# Fitting a minibinder to a DUF1659 domain

A tyrosine is the only aromatic residue at this site on a DUF1659 domain-containing protein from Eubacteriales. It shares the surface with strand arginines, a largely polar loop and a leucine-rich helical face. Our binder is a 92-residue miniprotein.

Target sequence: MVLESREFPSALQLVYDMGTDGDGKKITRRRSYSNVKPDAVDQDLYDVAITLIGLQTNVANQILVNEKTELVNV

Starting binder: SFKVKESKGNILEIEVDLKVDDVEEFQKDIDEIIEALAERVQNKNKLKKESKVSKAKVKIPIYIPDKKIRKLFEKEFEKLFYLLEKIMEPNN

In silico complex, binder last:
């Protein structure tokens, strides 16, 4: 019996700072791009993120990669 | 996958092969990108987006009558889509 890891498609997430509401609470917007190769190189992910951020006017606070792995006993 | 090509009638056509649950969100991203590029060239009122959605592919025709602006958009979209192709899984 062998335990395997199976990688699922990742998601690239950009977290934008949208300022504050009338009560002073921070407003953020999370934009997620799914169906990302689980083995995508970090530099390519960053380059895509920077390109996407540069095509709009809000400031991004974070560039995140959400990864998902299934553990299966085969 | 992504393709950008010129068509008849001063149209720049973007073809996108996306999962159905992502189509509306990606079209909003494309609208934001068109707005940002139009602002760079100060030509907001001359650009029109038309979209046709199908189960497998989305075609987004953008009417851009000025040839210099059309070439600029083609270049910017090709660059973006080249980068996206490197990180995204192909559709099944």
């Amino acid at each position: 019996m062998v335990l395997e890891s199976r990688e699922f498609p990742s998601a690239l997430q950009l977290v934008y700072d949208m300022g504050t509401d009338g009560d002073g609470k921070k407003i953020t917007r999370r934009r997620s791009y799914s169906n990302v190769k689980p083995d995508a190189v970090d530099q390519d992910l960053y380059d895509v993120a920077i390109t996407l951020i540069g095509l709009q006017t809000n400031v991004a606070n974070q560039i995140l990669v959400n990864e998902k792995t299934e553990l299966v006993n085969v | 996958s992504f393709k950008v090509k010129e068509s008849k009638g001063n149209i720049l056509e973007i073809e996108v092969d996306l999962k159905v649950d992502d189509v509306e969100e990606f079209q909003k991203d494309i609208d934001e990108i068109i707005e940002a590029l139009a602002e760079r060239v100060q030509n907001k009122n001359k650009l029109k987006k038309e979209s046709k959605v199908s189960k497998a592919k989305v075609k987004i025709p953008i009417y851009i009558p000025d040839k210099k602006i059309r070439k600029l958009f083609e270049k910017e979209f090709e660059k973006l889509f080249y980068l996206l192709e490197k990180i995204m899984e192909p559709n099944n």

Every structure and outcome here is a computed prediction, not a laboratory measurement.

At the start, the binder's first helix reaches target R29, R31, Y33 and L55. Its second helix lies against the target's helical face, and its tail follows the loop around target N35. Each mutant is made from, and compared with, the best binder so far, called the working design.

## I87E

Computed against the starting binder, I87E is negative for binding. Binder I87, in the second helix, nestles among target V36, A40, D44, L45 and V48, and its backbone hydrogen-bonds to that of K37. With glutamate, no reliable complex emerges. Burying a charge in a mostly nonpolar pocket, beside an aspartate, is probably too costly.

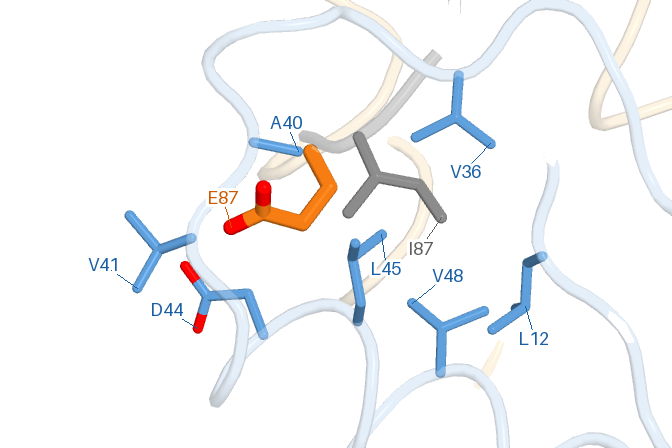
I87E among target V36, A40, D44, L45 and V48, with the old side chain gray, the new one orange and target residues blue. Each close-up shows one of several predicted models, with close polar atoms joined by dashes; the text counts only contacts that most of the models share.

## I33V

Predicted binding after I33V is worse than that of the working design. Binder I33 rests on target L55 from the first helix, whereas the valine mutant cannot be placed with confidence. Valine is one carbon smaller and may cover the leucine less well.

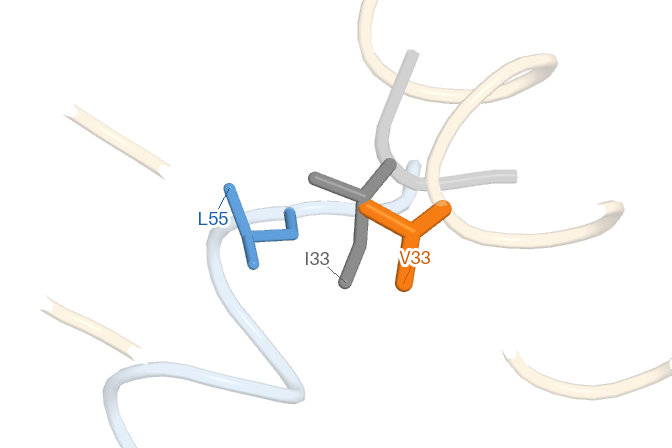
I33V beside target L55.

## K19E and R40E

With K19E and R40E present, the binder's predicted hold on the target stays about the same. Binder K19, in a loop, grazes target N35, and R40, in the first helix, grazes L55. Neither glutamate keeps a lasting contact. The binder repositions, losing salt bridges to target R29 and R31 while its second helix gains contacts with V48, T51 and L55. These shifts may cancel out, and the starting binder is retained.

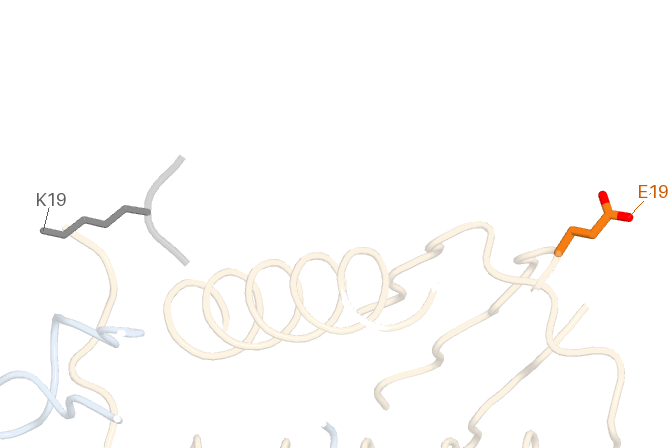
K19E, with the old binder laid onto the new pose and no target residue near enough to draw.

## K19R

When you put K19R into the binder, predicted affinity rises. Where lysine only brushes target N35, arginine hydrogen-bonds to it, plausibly through its longer reach and additional donor groups. Binder R40 also gains a hydrogen bond to the target G54 backbone, and binder L80 meets target L55. This mutant becomes the working design.

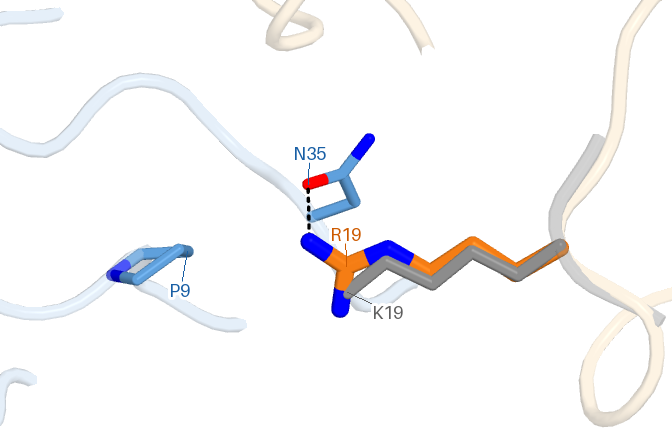
K19R near target P9 and N35.

## P90R

With the working design as the baseline, P90R sharply lowers predicted affinity. Binder P90, in the tail, only skims target N35, yet its replacement leaves the complex poorly defined. Proline restricts the backbone, so it may hold the preceding residues in shape against the target's loop.

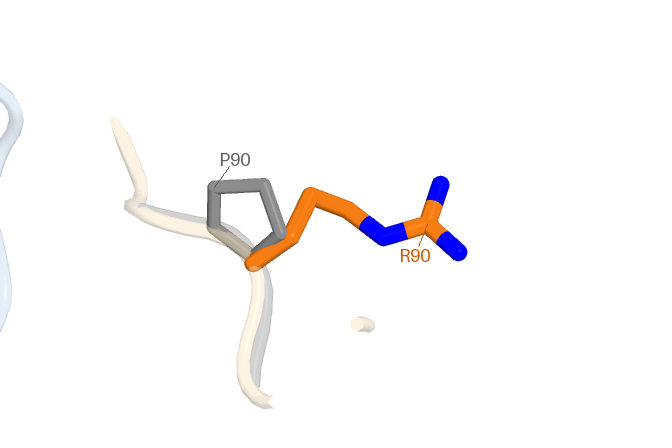
P90R, with no target residue near enough to draw.

## A36N

With A36N, the modelled association seems to improve greatly. Binder A36, in the first helix, touches target L55. Asparagine keeps that contact and adds a hydrogen bond to the L55 backbone, probably satisfying an exposed polar group at the end of the target helix. Binder F26 and L84 also settle against target Y33 and V48, respectively, although the salt bridge from binder E32 to target R29 disappears. A36N joins K19R in the working design.

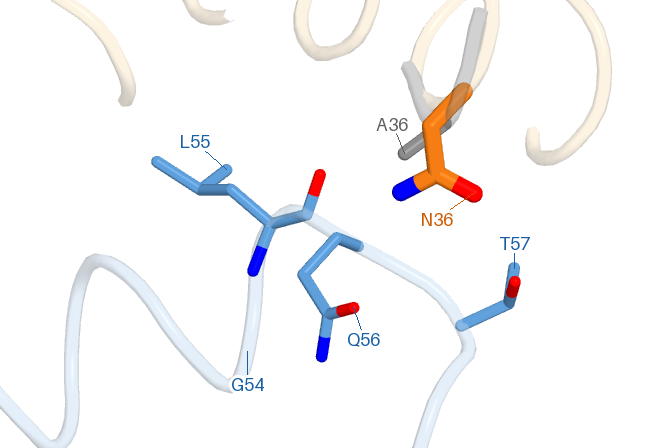
A36N beside target G54, L55, Q56 and T57.

## D29P and N36D

The computed effect of D29P with N36D is strongly negative for binding. Binder D29 ordinarily forms a salt bridge with target R31 and both touches and hydrogen-bonds to Y33. Proline does none of this and may distort the first helix. The binder moves, and its D36 pairs with target R31, abandoning L55. Either change could be responsible.

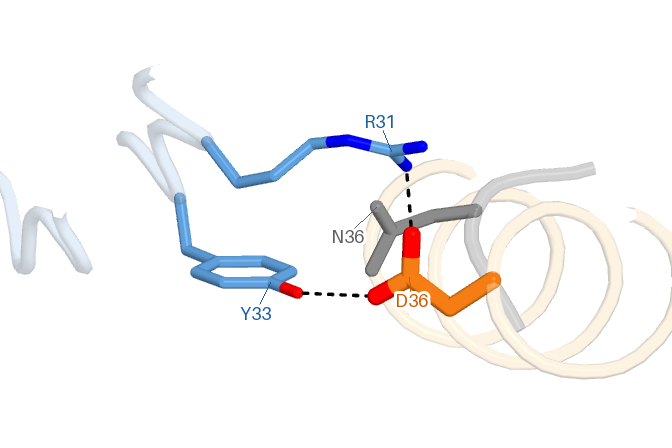
N36D with target R31 and Y33, the old binder laid onto the new pose.

## M88K

Predicted binding after M88K is far worse than that of the working design. Binder M88, just beyond the second helix, leans on target V36. Lysine instead hydrogen-bonds to the target S34 backbone. The E32 bridge to target R29 returns, but binder L84 leaves target V48. The polar gains apparently cannot repay the lost hydrophobic packing.

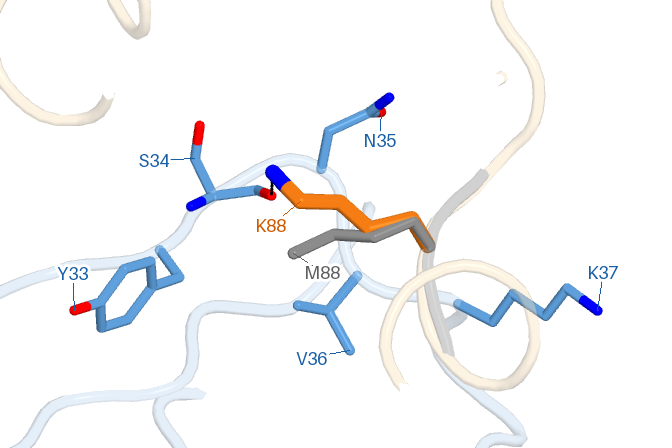
M88K beside the target stretch from Y33 to K37.

## I33V and E89M

Provided I33V and E89M are both present, the binder's hold is expected to loosen greatly. Binder V33 still touches target L55. In the tail, M89 keeps glutamate's backbone hydrogen bond to target N35 and its contacts with N35 and K37, adding P9 and V36. These contacts do not explain the decline. I33V is suspect from its earlier showing, but E89M is never tested alone.

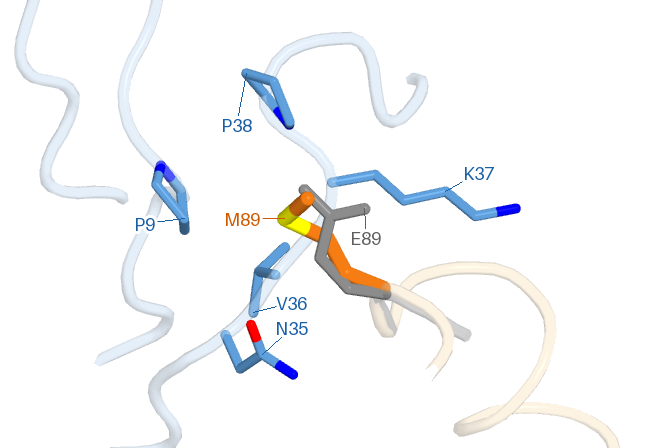
E89M near target P9, N35, V36, K37 and P38.

## E25Q and E85R

When you introduce E25Q and E85R, predicted affinity falls steeply. In the first helix, binder Q25 lies against target R31, which E25 only brushes in the working design. In the second, position 85 merely grazes target K37 before and after. Binder F26 and D29 both lose target Y33. Removing negative charge near target basic residues may contribute, though the two changes cannot be separated.

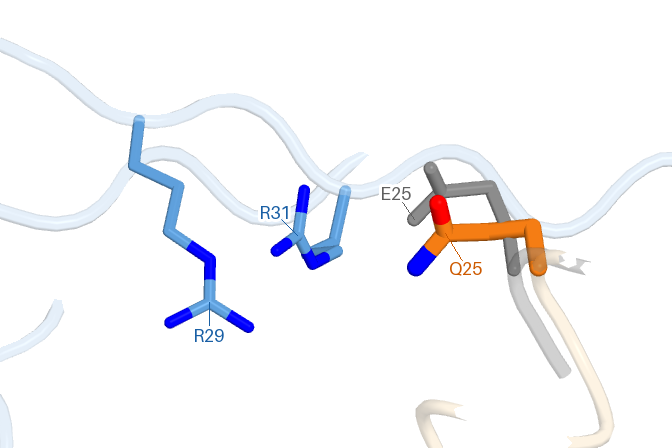
E25Q near target R29 and R31.

## E89Q

Relative to the working design, E89Q keeps predicted affinity near baseline. Glutamine preserves the backbone hydrogen bond to target N35 and the contacts with N35 and K37, and also reaches P9. The negative charge therefore seems dispensable, as suits a position that bonds through its main chain. The change is not adopted here.

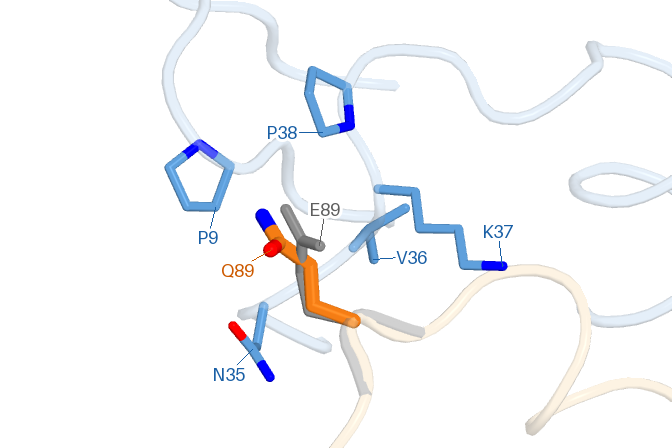
E89Q near target P9, N35, V36, K37 and P38.

## V58L and M88K

With V58L and M88K, the modelled association seems to deteriorate. Binder position 58, in a strand, makes no lasting target contact as either residue. K88 again trades target V36 for the S34 backbone, and binder F26 and L84 lose target Y33 and V48. Binder D22 and E32 gain polar links to target S34 and R29. The decline is milder than with M88K alone, for reasons the contacts leave unclear.

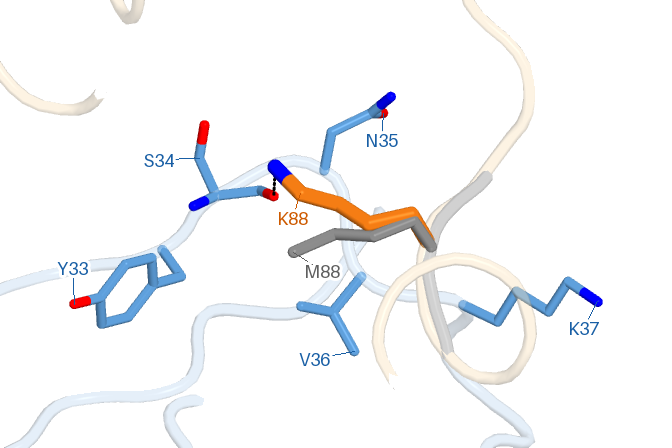
M88K alongside target Y33, S34, N35, V36 and K37.

## V20K

Computed against the working design, V20K is negative for binding. Neither side chain at this binder loop position engages the target, and elsewhere binder D22, K28 and E32 gain contacts with target S34, R31 and R29, respectively. The interface offers no explanation, but valine may help support the binder's own fold.

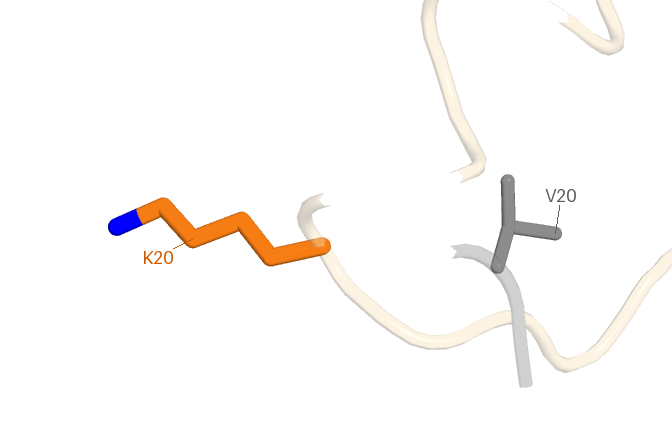
V20K, with the old binder laid onto the new pose and no target residue within drawing range.

## R19D and N36D

Predicted binding after R19D and N36D is far worse than that of the working design. Binder R19 ordinarily lies against target N35 while N36 bonds to the L55 backbone, but this mutant has no trustworthy placement. Aspartate lacks asparagine's side-chain hydrogen-bond donor and is much shorter than arginine, so either change could matter.

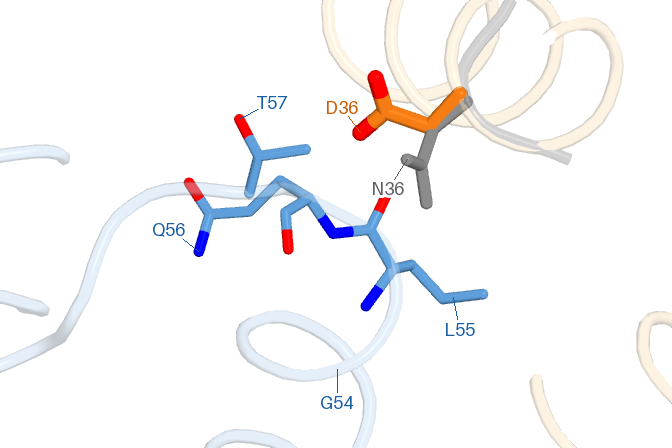
N36D near target G54, L55, Q56 and T57, the mutant laid onto the working design's pose.

## K28E

Provided K28E is present, the binder's hold is expected to loosen considerably. Binder K28, in the first helix, has no persistent partner. Glutamate forms a salt bridge with target R31, while binder F26 loses target Y33. The new pairing may disturb the helix's fit, since binder D29 already engages that arginine.

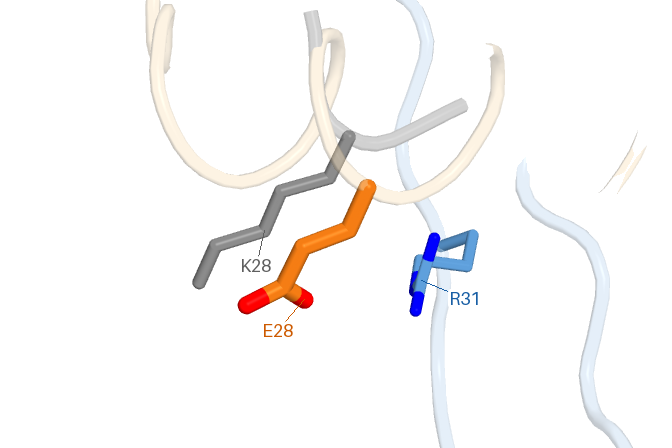
K28E beside target R31.

## N36S and L83F

When you combine N36S and L83F, predicted affinity drops sharply, and the binder's position becomes uncertain. Serine may be too short to reproduce the bond from binder N36 to the target L55 backbone. Phenylalanine may crowd target D47 and T51, where L83 sits on the binder's second helix. Their separate effects are unknown.

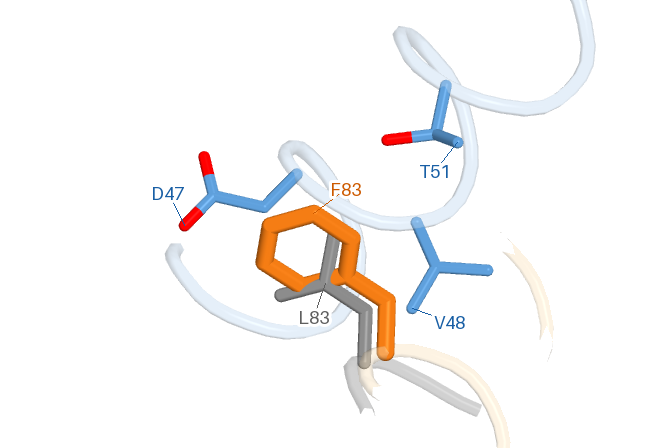
L83F near target D47, V48 and T51.

## P61K and E89Q

With the working design as the baseline, P61K with E89Q raises predicted affinity. Binder Q89 retains the backbone bond to target N35 and the contacts with N35 and K37. Position 61, in a binder strand, has no stable target contact before or after. Binder N36 stops packing against target L55 but keeps its hydrogen bond. Since E89Q alone is neutral, the gain points to P61K or the combination, perhaps because removing proline relaxes the strand. Both changes are kept.

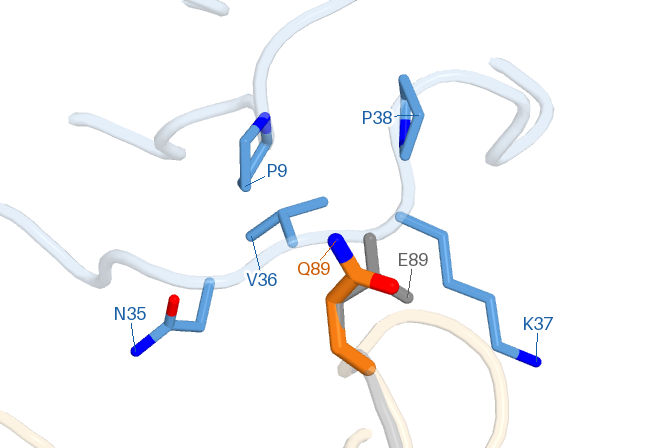
E89Q beside target P9 and the loop from N35 to P38.

## The design with K19R, A36N, P61K and E89Q

This mutant is the best overall. Its interface is confidently modelled, and its predicted binding is far better than that of the starting binder.

Final binder: SFKVKESKGNILEIEVDLRVDDVEEFQKDIDEIIENLAERVQNKNKLKKESKVSKAKVKIKIYIPDKKIRKLFEKEFEKLFYLLEKIMQPNN

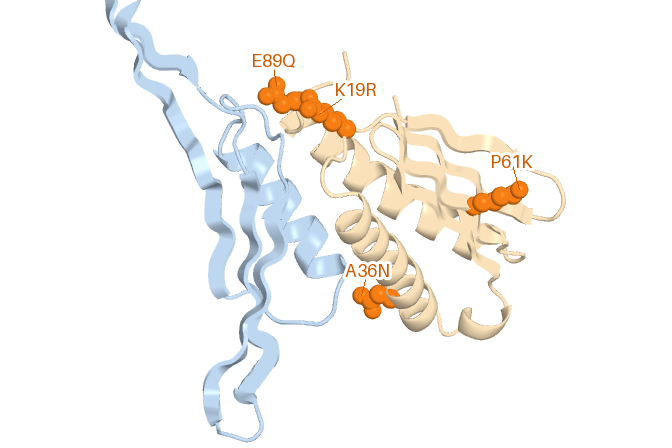
The final complex, with the target pale blue, the binder pale orange and the side chains that differ from the start as orange spheres.

## What this target wants

The predictions favor a hydrophobic core. Binder I87 fills the pocket around target V36, L45 and V48, with M88 alongside, while I33 and leucines 80, 83 and 84 cover the target's helical face.

Around that core, they favor well-placed polar groups: asparagine at binder 36 for the target L55 backbone, and arginine at 19 for target N35. The final model also pairs binder R40 with the target G54 backbone, K86 with target D44, and acidic E25 and D29 with target R31, while F26 and D29 meet target Y33. Binder 89 bonds through its backbone and accepts glutamate or glutamine, the latter favored together with lysine at 61.

The predictions argue against glutamate at binder 87 or 28, lysine at 88 or 20, valine at 33 and arginine in place of P90. Both mutants with aspartate at 36 also fare poorly, though each carries a second change. An added salt bridge is no assurance of better predicted binding, especially when packing against target Y33 or V48 is lost.